# Fitting a helical minibinder to ribosomal protein uS9

The site on uS9, a protein of the bacterial small ribosomal subunit, mixes basic and acidic side chains with exposed methionine, valine, isoleucine and leucine. A binder has to cover the greasy parts while finding partners, or water, for the polar groups beside them. Every structure and binding verdict here comes from computation, with no experimental measurement behind it.

Target sequence: MSNVTAVGRRKNATARVILSKGKGQITVNGQAIDRYFDRDVSVMIAMQPLELTETTSQFDIAARCDGGGKSGQAGALRHGIARALNAMDAESYRSALKSAGLLTRDSRMVERKKYGQPGARKRYQFSKR

Starting binder, 91 residues: GLEEILQILRELGEKLVAVREDFEARMGRHLAYVAEQERKRAEEGSENAEEEEEEEKEEEQAIVEVFEIRVAVAMRQALRRIRAVLEADAQ

The predicted pose of the binder on its target:
């Protein structure tokens, strides 16, 4: 079975990703991803490329994260997973990953002012009804 | 046939409700977290306030992005299933 490796980065954090065909098991530094990251938003950030490409249950991921804090490591992991997916099958995944900005190491350069500003919170509150 | 398609649409509706509810719960928890961080920075000061606020904004954007991804994926899957029913009926 061939593995794909990629490196993701966010601020001072680095994530080294090994992606292989599997059943959706993700480990970070030897721990399950939801045990390694204590905030559920960090797990959610890291898994965005898998959700976007509908591949959450098709691959196993073993990652090593170092540097920065856990928030930065979640971003680095997201970037590394996106790059690994692109390297494995660019024809299938690159277009979606690129348009979502997930192949860029600093995704904050893709500004979403309508959602990252008070207006986005306003729209959220309409949903709470 | 038609009954299969109607069932697919019903399941899509249930999925979209679940996706919306998950978004509301996550955004609510995130906004509560941000409010607590703002209170701490106001009372105790923070040498990293600008970086912390930026991370909080990035996290909020990520919650919105996942919601958008899940809606789009749910729609794509339902259309794929409907197409399969129509192709089978044409056999």
């Amino acid at each position: 079975m061939s593995n794909v490796t990629a490196v993701g980065r966010r601020k001072n954090a680095t994530a080294r990703v090994i992606l292989s065909k599997g059943k959706g098991q993700i480990t970070v530094n030897g721990q399950a991803i939801d045990r390694y990251f204590d905030r559920d938003v960090s797990v959610m950030i890291a898994m965005q490329p898998l959700e976007l490409t509908e591949t959450t249950s098709q691959f196993d991921i073993a990652a090593r994260c170092d540097g920065g804090g856990k928030s930065g490591q979640a971003g680095a992991l997201r970037h590394g997973i996106a790059r690994a997916l692109n390297a494995m099958d660019a024809e299938s995944y690159r277009s979606a990953l690129k348009s979502a900005g997930l192949l860029t190491r600093d995704s904050r350069m893709v500004e979403r002012k309508k959602y990252g500003q008070p207006g986005a919170r306003k729209r959220y509150q309409f949903s709470k009804r | 046939g038609l009954e299969e398609i109607l069932q697919i649409l019903r399941e899509l509706g249930e999925k979209l409700v679940a996706v919306r509810e998950d978004f509301e719960a996550r955004m609510g928890r995130h906004l509560a977290y941000v409010a607590e961080q703002e209170r701490k920075r106001a009372e105790e000061g923070s040498e990293n306030a600008e970086e912390e606020e930026e991370e909080e904004k990035e996290e909020e954007q990520a919650i919105v992005e996942v919601f958008e991804i899940r809606v789009a994926v749910a729609m794509r899957q339902a259309l794929r299933r409907i197409r399969a029913v129509l192709e089978a009926d044409a056999q």

The binder's helix 2 runs along the site, with further contacts from helix 1. Each design is made from, and compared with, the best design so far.

## Opposite the target's Arg10 and Arg39

E58D shortens the binder's Glu58, which forms a salt bridge with target Arg10. Predicted binding is unchanged. The pose shifts and aspartate makes the same bridge, so exact reach seems unimportant.

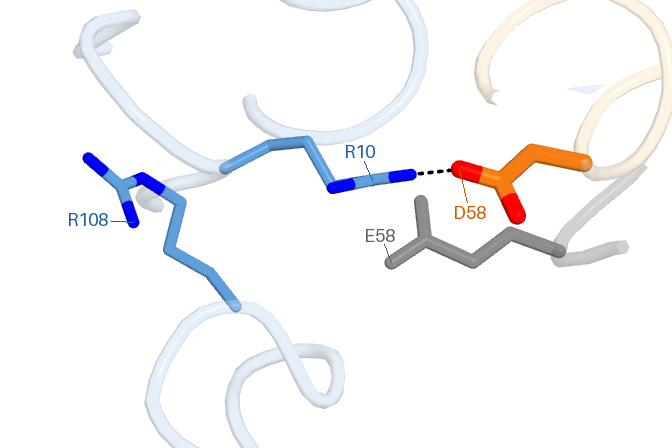
E58D near target Arg10 and Arg108, with the old side chain gray, the new one orange and target residues blue. In every panel, a dashed line is a polar contact in that particular model; some don't hold up in repeat predictions, and the text doesn't count them.

E58Q swaps that same bridging glutamate for an uncharged amide, and is predicted to be neutral. Gln58 hydrogen-bonds to target Arg10, while the pose moves and binder Val64 leaves target Tyr115. The negative charge appears dispensable.

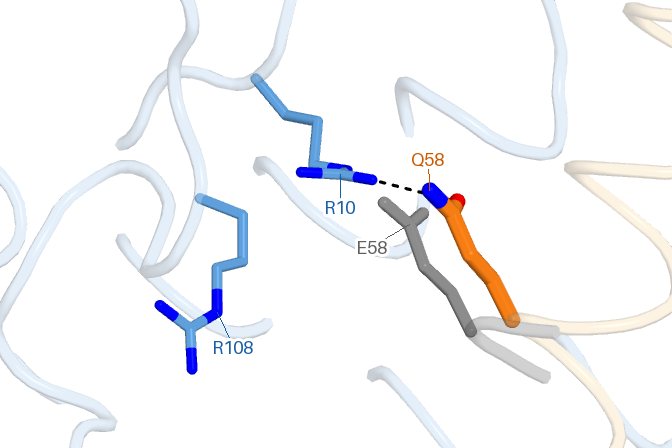
E58Q with target Arg10 and Arg108.

The binder's Glu59 pairs with target Arg39 and rests against target Val41. E59K reverses its charge, and the design scores far below the start. Lysine lies against the equally positive Arg39, and in the shifted pose binder Val73 and Arg76 lose their packing and salt bridge with target Glu54. Repulsion plausibly disturbs the whole helix.

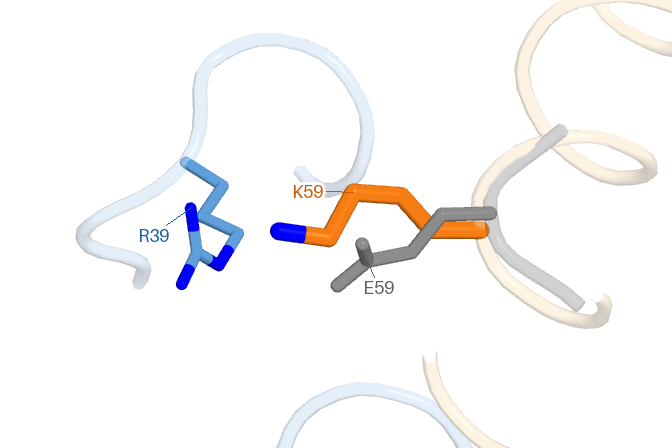
E59K by target Arg39, with the old binder overlaid on the new pose.

E59I puts a branched hydrocarbon in place of the glutamate touching Arg39 and Val41. Predicted affinity holds steady. Isoleucine gives up the bridge but stays on Val41. As the pose adjusts, binder Glu55 meets target Ser71 and binder Val64 leaves target Tyr115. Nonpolar packing may make up for the missing charge pair.

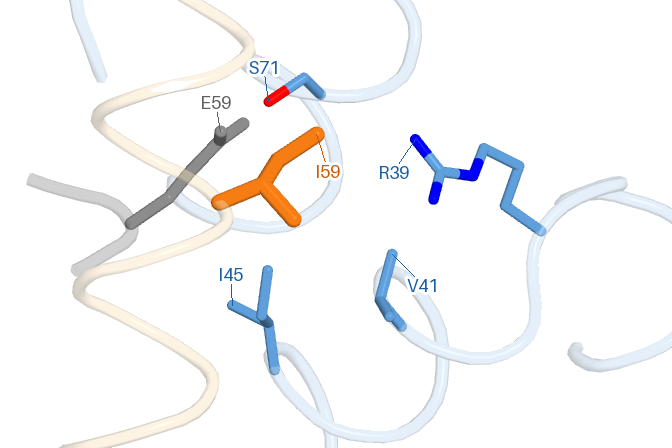
E59I among target Arg39, Val41, Ile45 and Ser71.

E59W trades the same glutamate for a bulky aromatic. The result is a large predicted loss. Tryptophan touches target Arg39, Val41, Ser42 and Ser71, but the binder moves: its Val64, Ile69 and Arg70 part from target Tyr115, Leu52 and Glu51, respectively. Since isoleucine is tolerated, bulk is the likely problem.

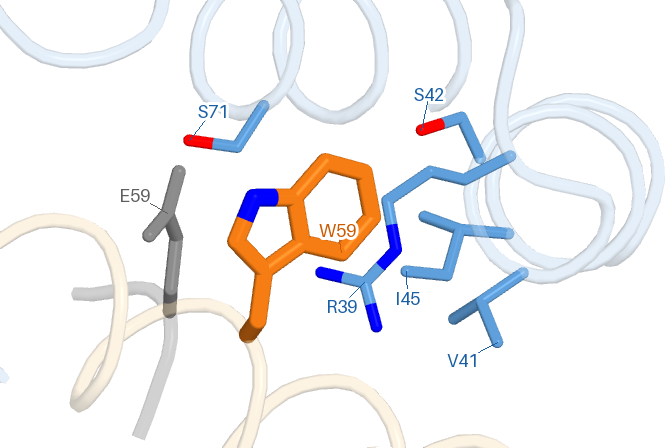
E59W among target Arg39, Val41, Ser42, Ile45 and Ser71.

Y33Q removes the helix 1 ring that lies against target Arg39, and predicted binding is reduced. Glutamine finds no lasting partner. The pose shifts, bringing binder Val66 onto target Ile45 but breaking helix 2 contacts with target Glu51, Leu52 and Glu54. An aromatic face suits arginine's flat, charged end and may help hold the binder in position.

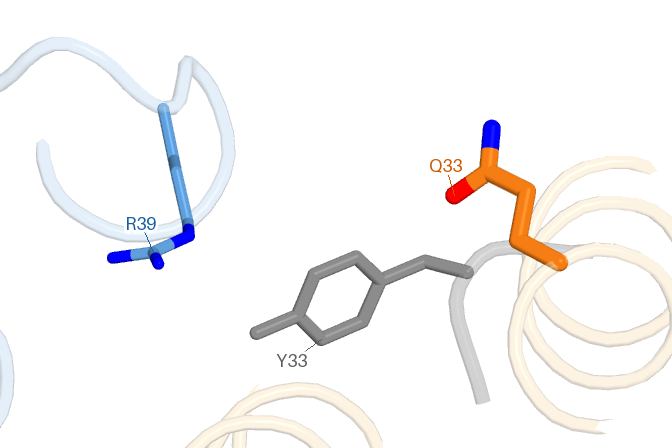
Y33Q beside target Arg39.

## Around the target's Tyr115 and the binder's helix 1

E68Q neutralizes the binder's Glu68, which hydrogen-bonds to target Tyr115. This design scores above the start and becomes the best design so far. Gln68 has no stable target contact, and binder Val64 also leaves Tyr115 as the pose shifts. The contacts do not explain the predicted gain, though they suggest that holding Tyr115 is unnecessary.

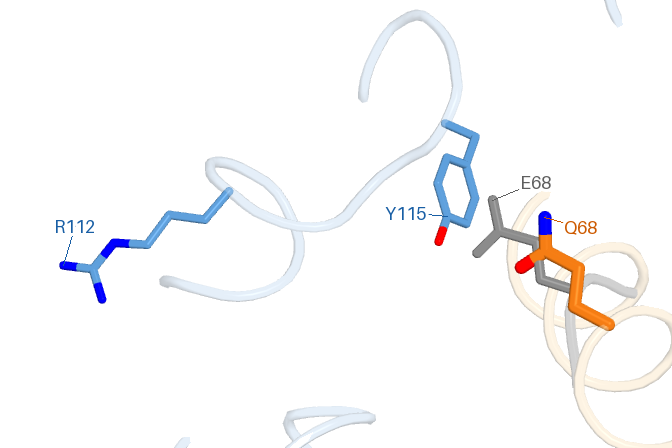
E68Q with target Arg112 and Tyr115.

With E68Q carried forward, L31F enlarges a helix 1 leucine that has no consistent contact with the target. The replacement is predicted to be neutral. The pose changes, but phenylalanine finds no partner either, which probably explains the indifference.

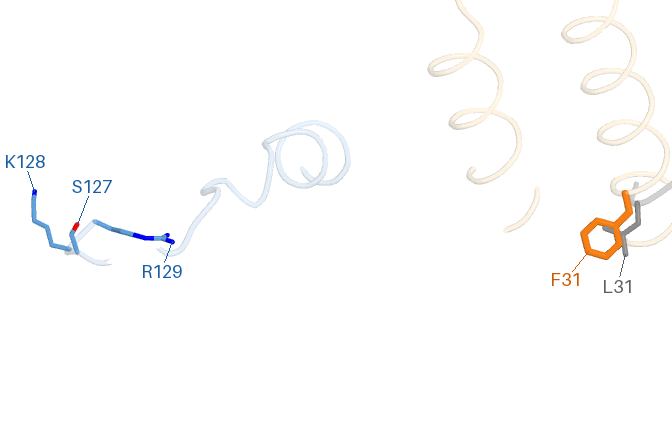
L31F with target Ser127, Lys128 and Arg129.

The binder's Arg26 forms a salt bridge with target Asp40 and leans on target Met44. R26A cuts it back to a methyl group. Predicted affinity rises, so the best design so far is now R26A+E68Q.

Alanine still touches Met44. In the new pose, binder Phe67 takes over from Ile63 on that methionine, and binder His30 and Glu59 hydrogen-bond to target Arg39 and Ser71, respectively. Removing the long side chain may let the helices settle more favorably.

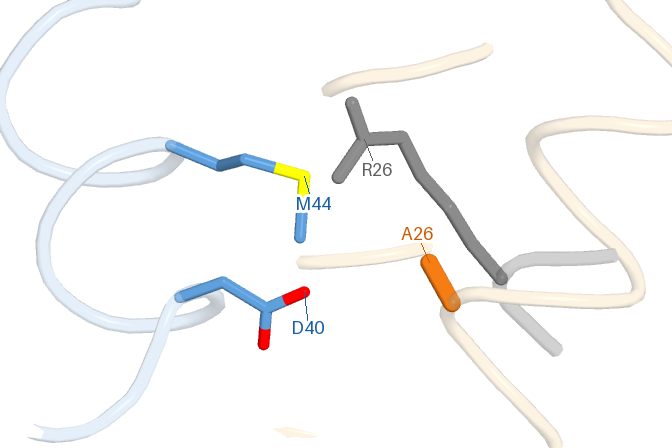
R26A facing target Asp40 and Met44.

## Helix 2 along the target's Lys11, Met44 and Gln48

In this background, the binder's Glu58 bridges to target Arg10 and Lys11 and touches target Arg108. E58R reverses its charge, yet predicted binding is unchanged. Arg58 sits against Arg10 and near Arg78, both like-charged target residues, and hydrogen-bonds to target Ser71. Binder Glu55 picks up a bridge to Arg10, which may compensate. As with aspartate and glutamine, position 58 looks permissive.

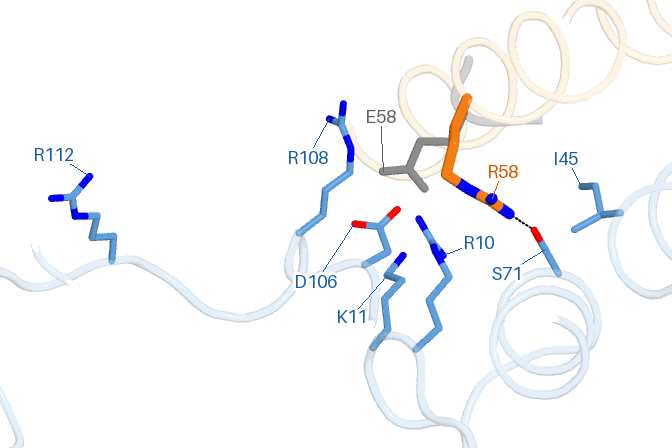
E58R among target Arg10, Lys11, Ser71 and Arg108.

E65R replaces a binder glutamate that only grazes target Gln48 and Arg78. It scores level with the best design so far. Arginine lies along Gln48 but brings positive charge near Arg78, and these effects may cancel. Elsewhere, binder Ile63 replaces Phe67 on target Met44, and binder Ile69 gains contact with target Glu51.

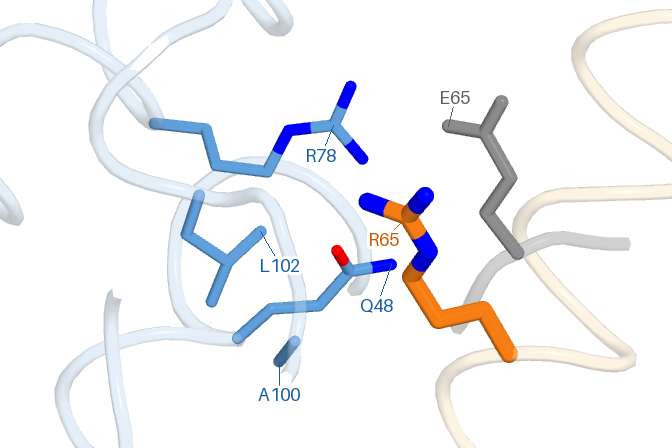
E65R near target Gln48 and Arg78.

V66A trims the binder valine nestled against target Met44 and Gln48, and is predicted to be deleterious. Alanine still touches both, and binder Ala62 gains a backbone hydrogen bond to Gln48. A lone methyl group probably fills this central space less well than a branched side chain.

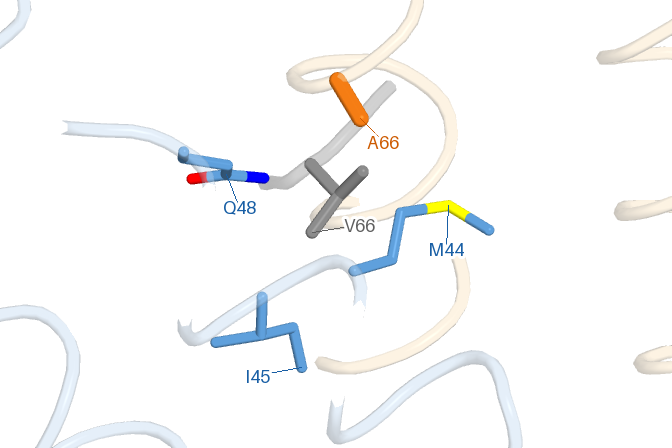
V66A against target Met44, Ile45 and Gln48.

The binder's Glu55 makes only glancing contact with target Lys11 and Ser71 at this stage. Shortening it with E55D brings neither a predicted gain nor a loss. Aspartate does bridge to Lys11 and pack against Ser71, but ion pairs with flexible loop lysines often earn little in competition with water.

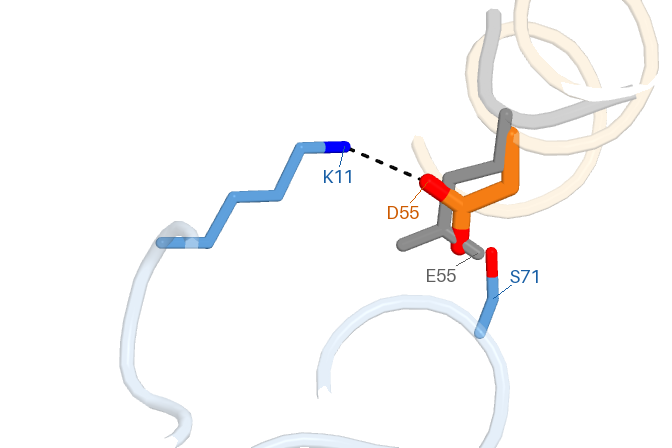
E55D with target Lys11 and Ser71.

E65S puts a small hydroxyl side chain where the binder's glutamate brushes target Gln48 and Arg78. Predicted affinity stays where it was. Serine hydrogen-bonds to Gln48, but with glutamate, arginine and serine faring alike, this position seems to contribute little.

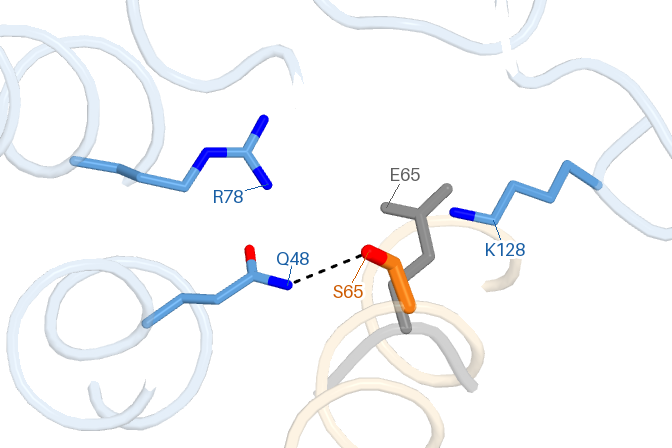
E65S with target Gln48, Arg78 and Lys128.

## Polar partners for the target's Arg39, Gln48, Asp40 and Glu54

H30Q replaces the helix 1 histidine that hydrogen-bonds to target Arg39. The prediction is neutral. Glutamine makes the same kind of bond, so its amide apparently stands in for the ring as an acceptor.

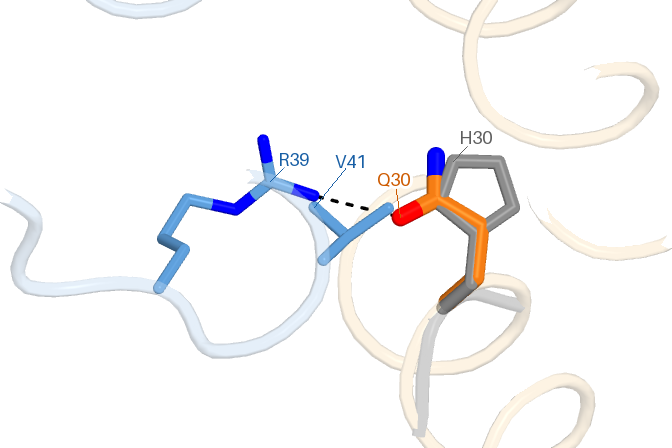
H30Q near target Arg39 and Val41, with the old binder overlaid on the new pose.

V66T swaps a methyl for a hydroxyl on the binder valine that contacts target Met44 and Gln48. Predicted binding is improved, and R26A+V66T+E68Q becomes the best design so far.

Threonine keeps the packing on Met44 and hydrogen-bonds to Gln48. Binder Ala62 adds a backbone hydrogen bond to Gln48, binder Ile63 packs on Met44, and binder Glu65 bridges to target Arg78. The binder's Ala26, His30 and Glu59 let go of target Met44, Arg39 and Ser71, respectively. The Ala62 bond also appears with V66A, so it is unlikely to be enough alone. More probably, threonine keeps the branched shape that alanine lacks while suiting both a greasy and a polar neighbor.

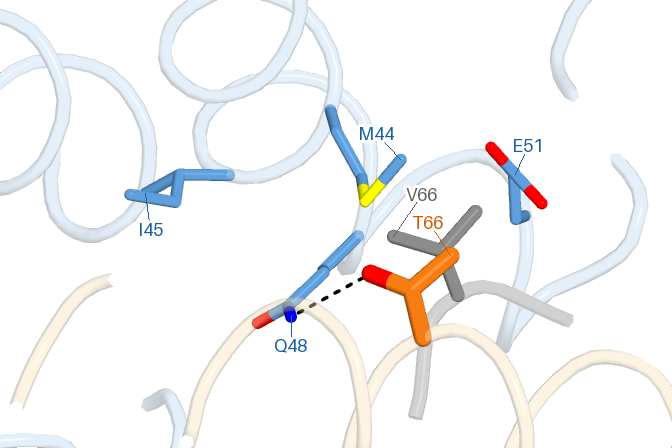
V66T among target Met44, Ile45, Gln48 and Glu51.

The binder's Arg29 forms a salt bridge with target Asp40. With R29K, the design scores about the same as the best design so far. Lysine preserves the bridge, suggesting that either cation serves.

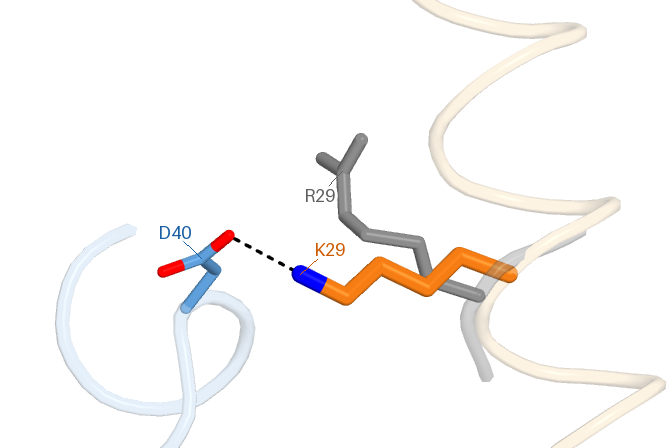
R29K opposite target Asp40.

Q77K puts a positive charge on the binder glutamine that hydrogen-bonds to and packs against target Glu54. Predicted binding is unchanged. Lysine keeps the packing but forms neither a hydrogen bond nor a salt bridge, perhaps because binder Arg76 and Arg80 already engage that acid.

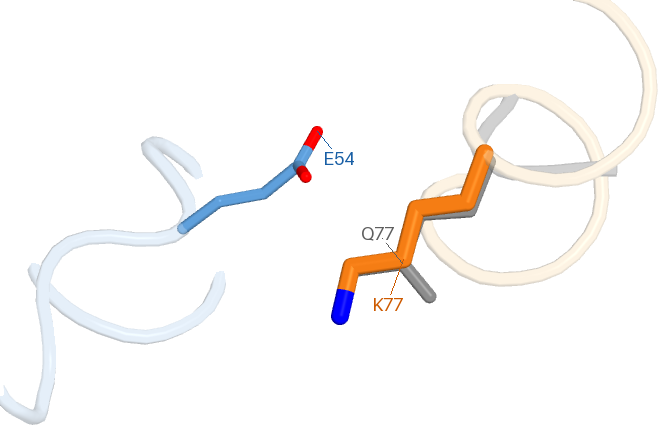
Q77K beside target Glu54.

## What this surface asks of a binder

The best design overall is R26A+V66T+E68Q. It scores far above the start, and its interface is predicted with confidence.

Final sequence: GLEEILQILRELGEKLVAVREDFEAAMGRHLAYVAEQERKRAEEGSENAEEEEEEEKEEEQAIVETFQIRVAVAMRQALRRIRAVLEADAQ

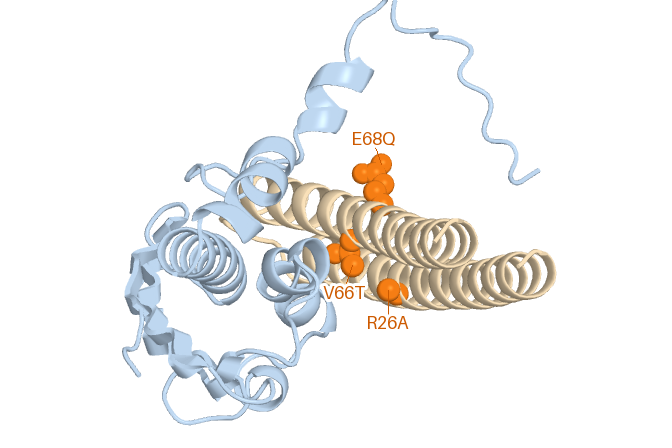
The final complex, with the target pale blue, the binder pale orange and the side chains that differ from the start as orange spheres.

The predictions favor a helix that lays compact nonpolar side chains along the target's hydrophobic stripe: binder Ala62 and Ile63 over target Val41, Met44 and Ile45, and binder Ile69 and Val73 over target Leu52. Between them, position 66 does best with threonine, which is branched enough to pack on target Met44 and polar enough to bond with target Gln48.

Near target Arg39, the models favor tyrosine at binder position 33 and glutamate or isoleucine at 59. Further along, binder Arg70 pairs with target Glu51, and binder Arg76 and Arg80 with target Glu54. These arginines are never replaced, but some of their bridges break in designs with predicted losses.

More polar contacts are not automatically better: alanine at binder position 26 and glutamine at 68 are favored even though each gives one up. Positions 29, 30, 31, 55, 58, 65 and 77 accept the replacements tried. The predictions argue against lysine or tryptophan at 59, against trading the ring at 33 for glutamine, and against shrinking 66 to alanine.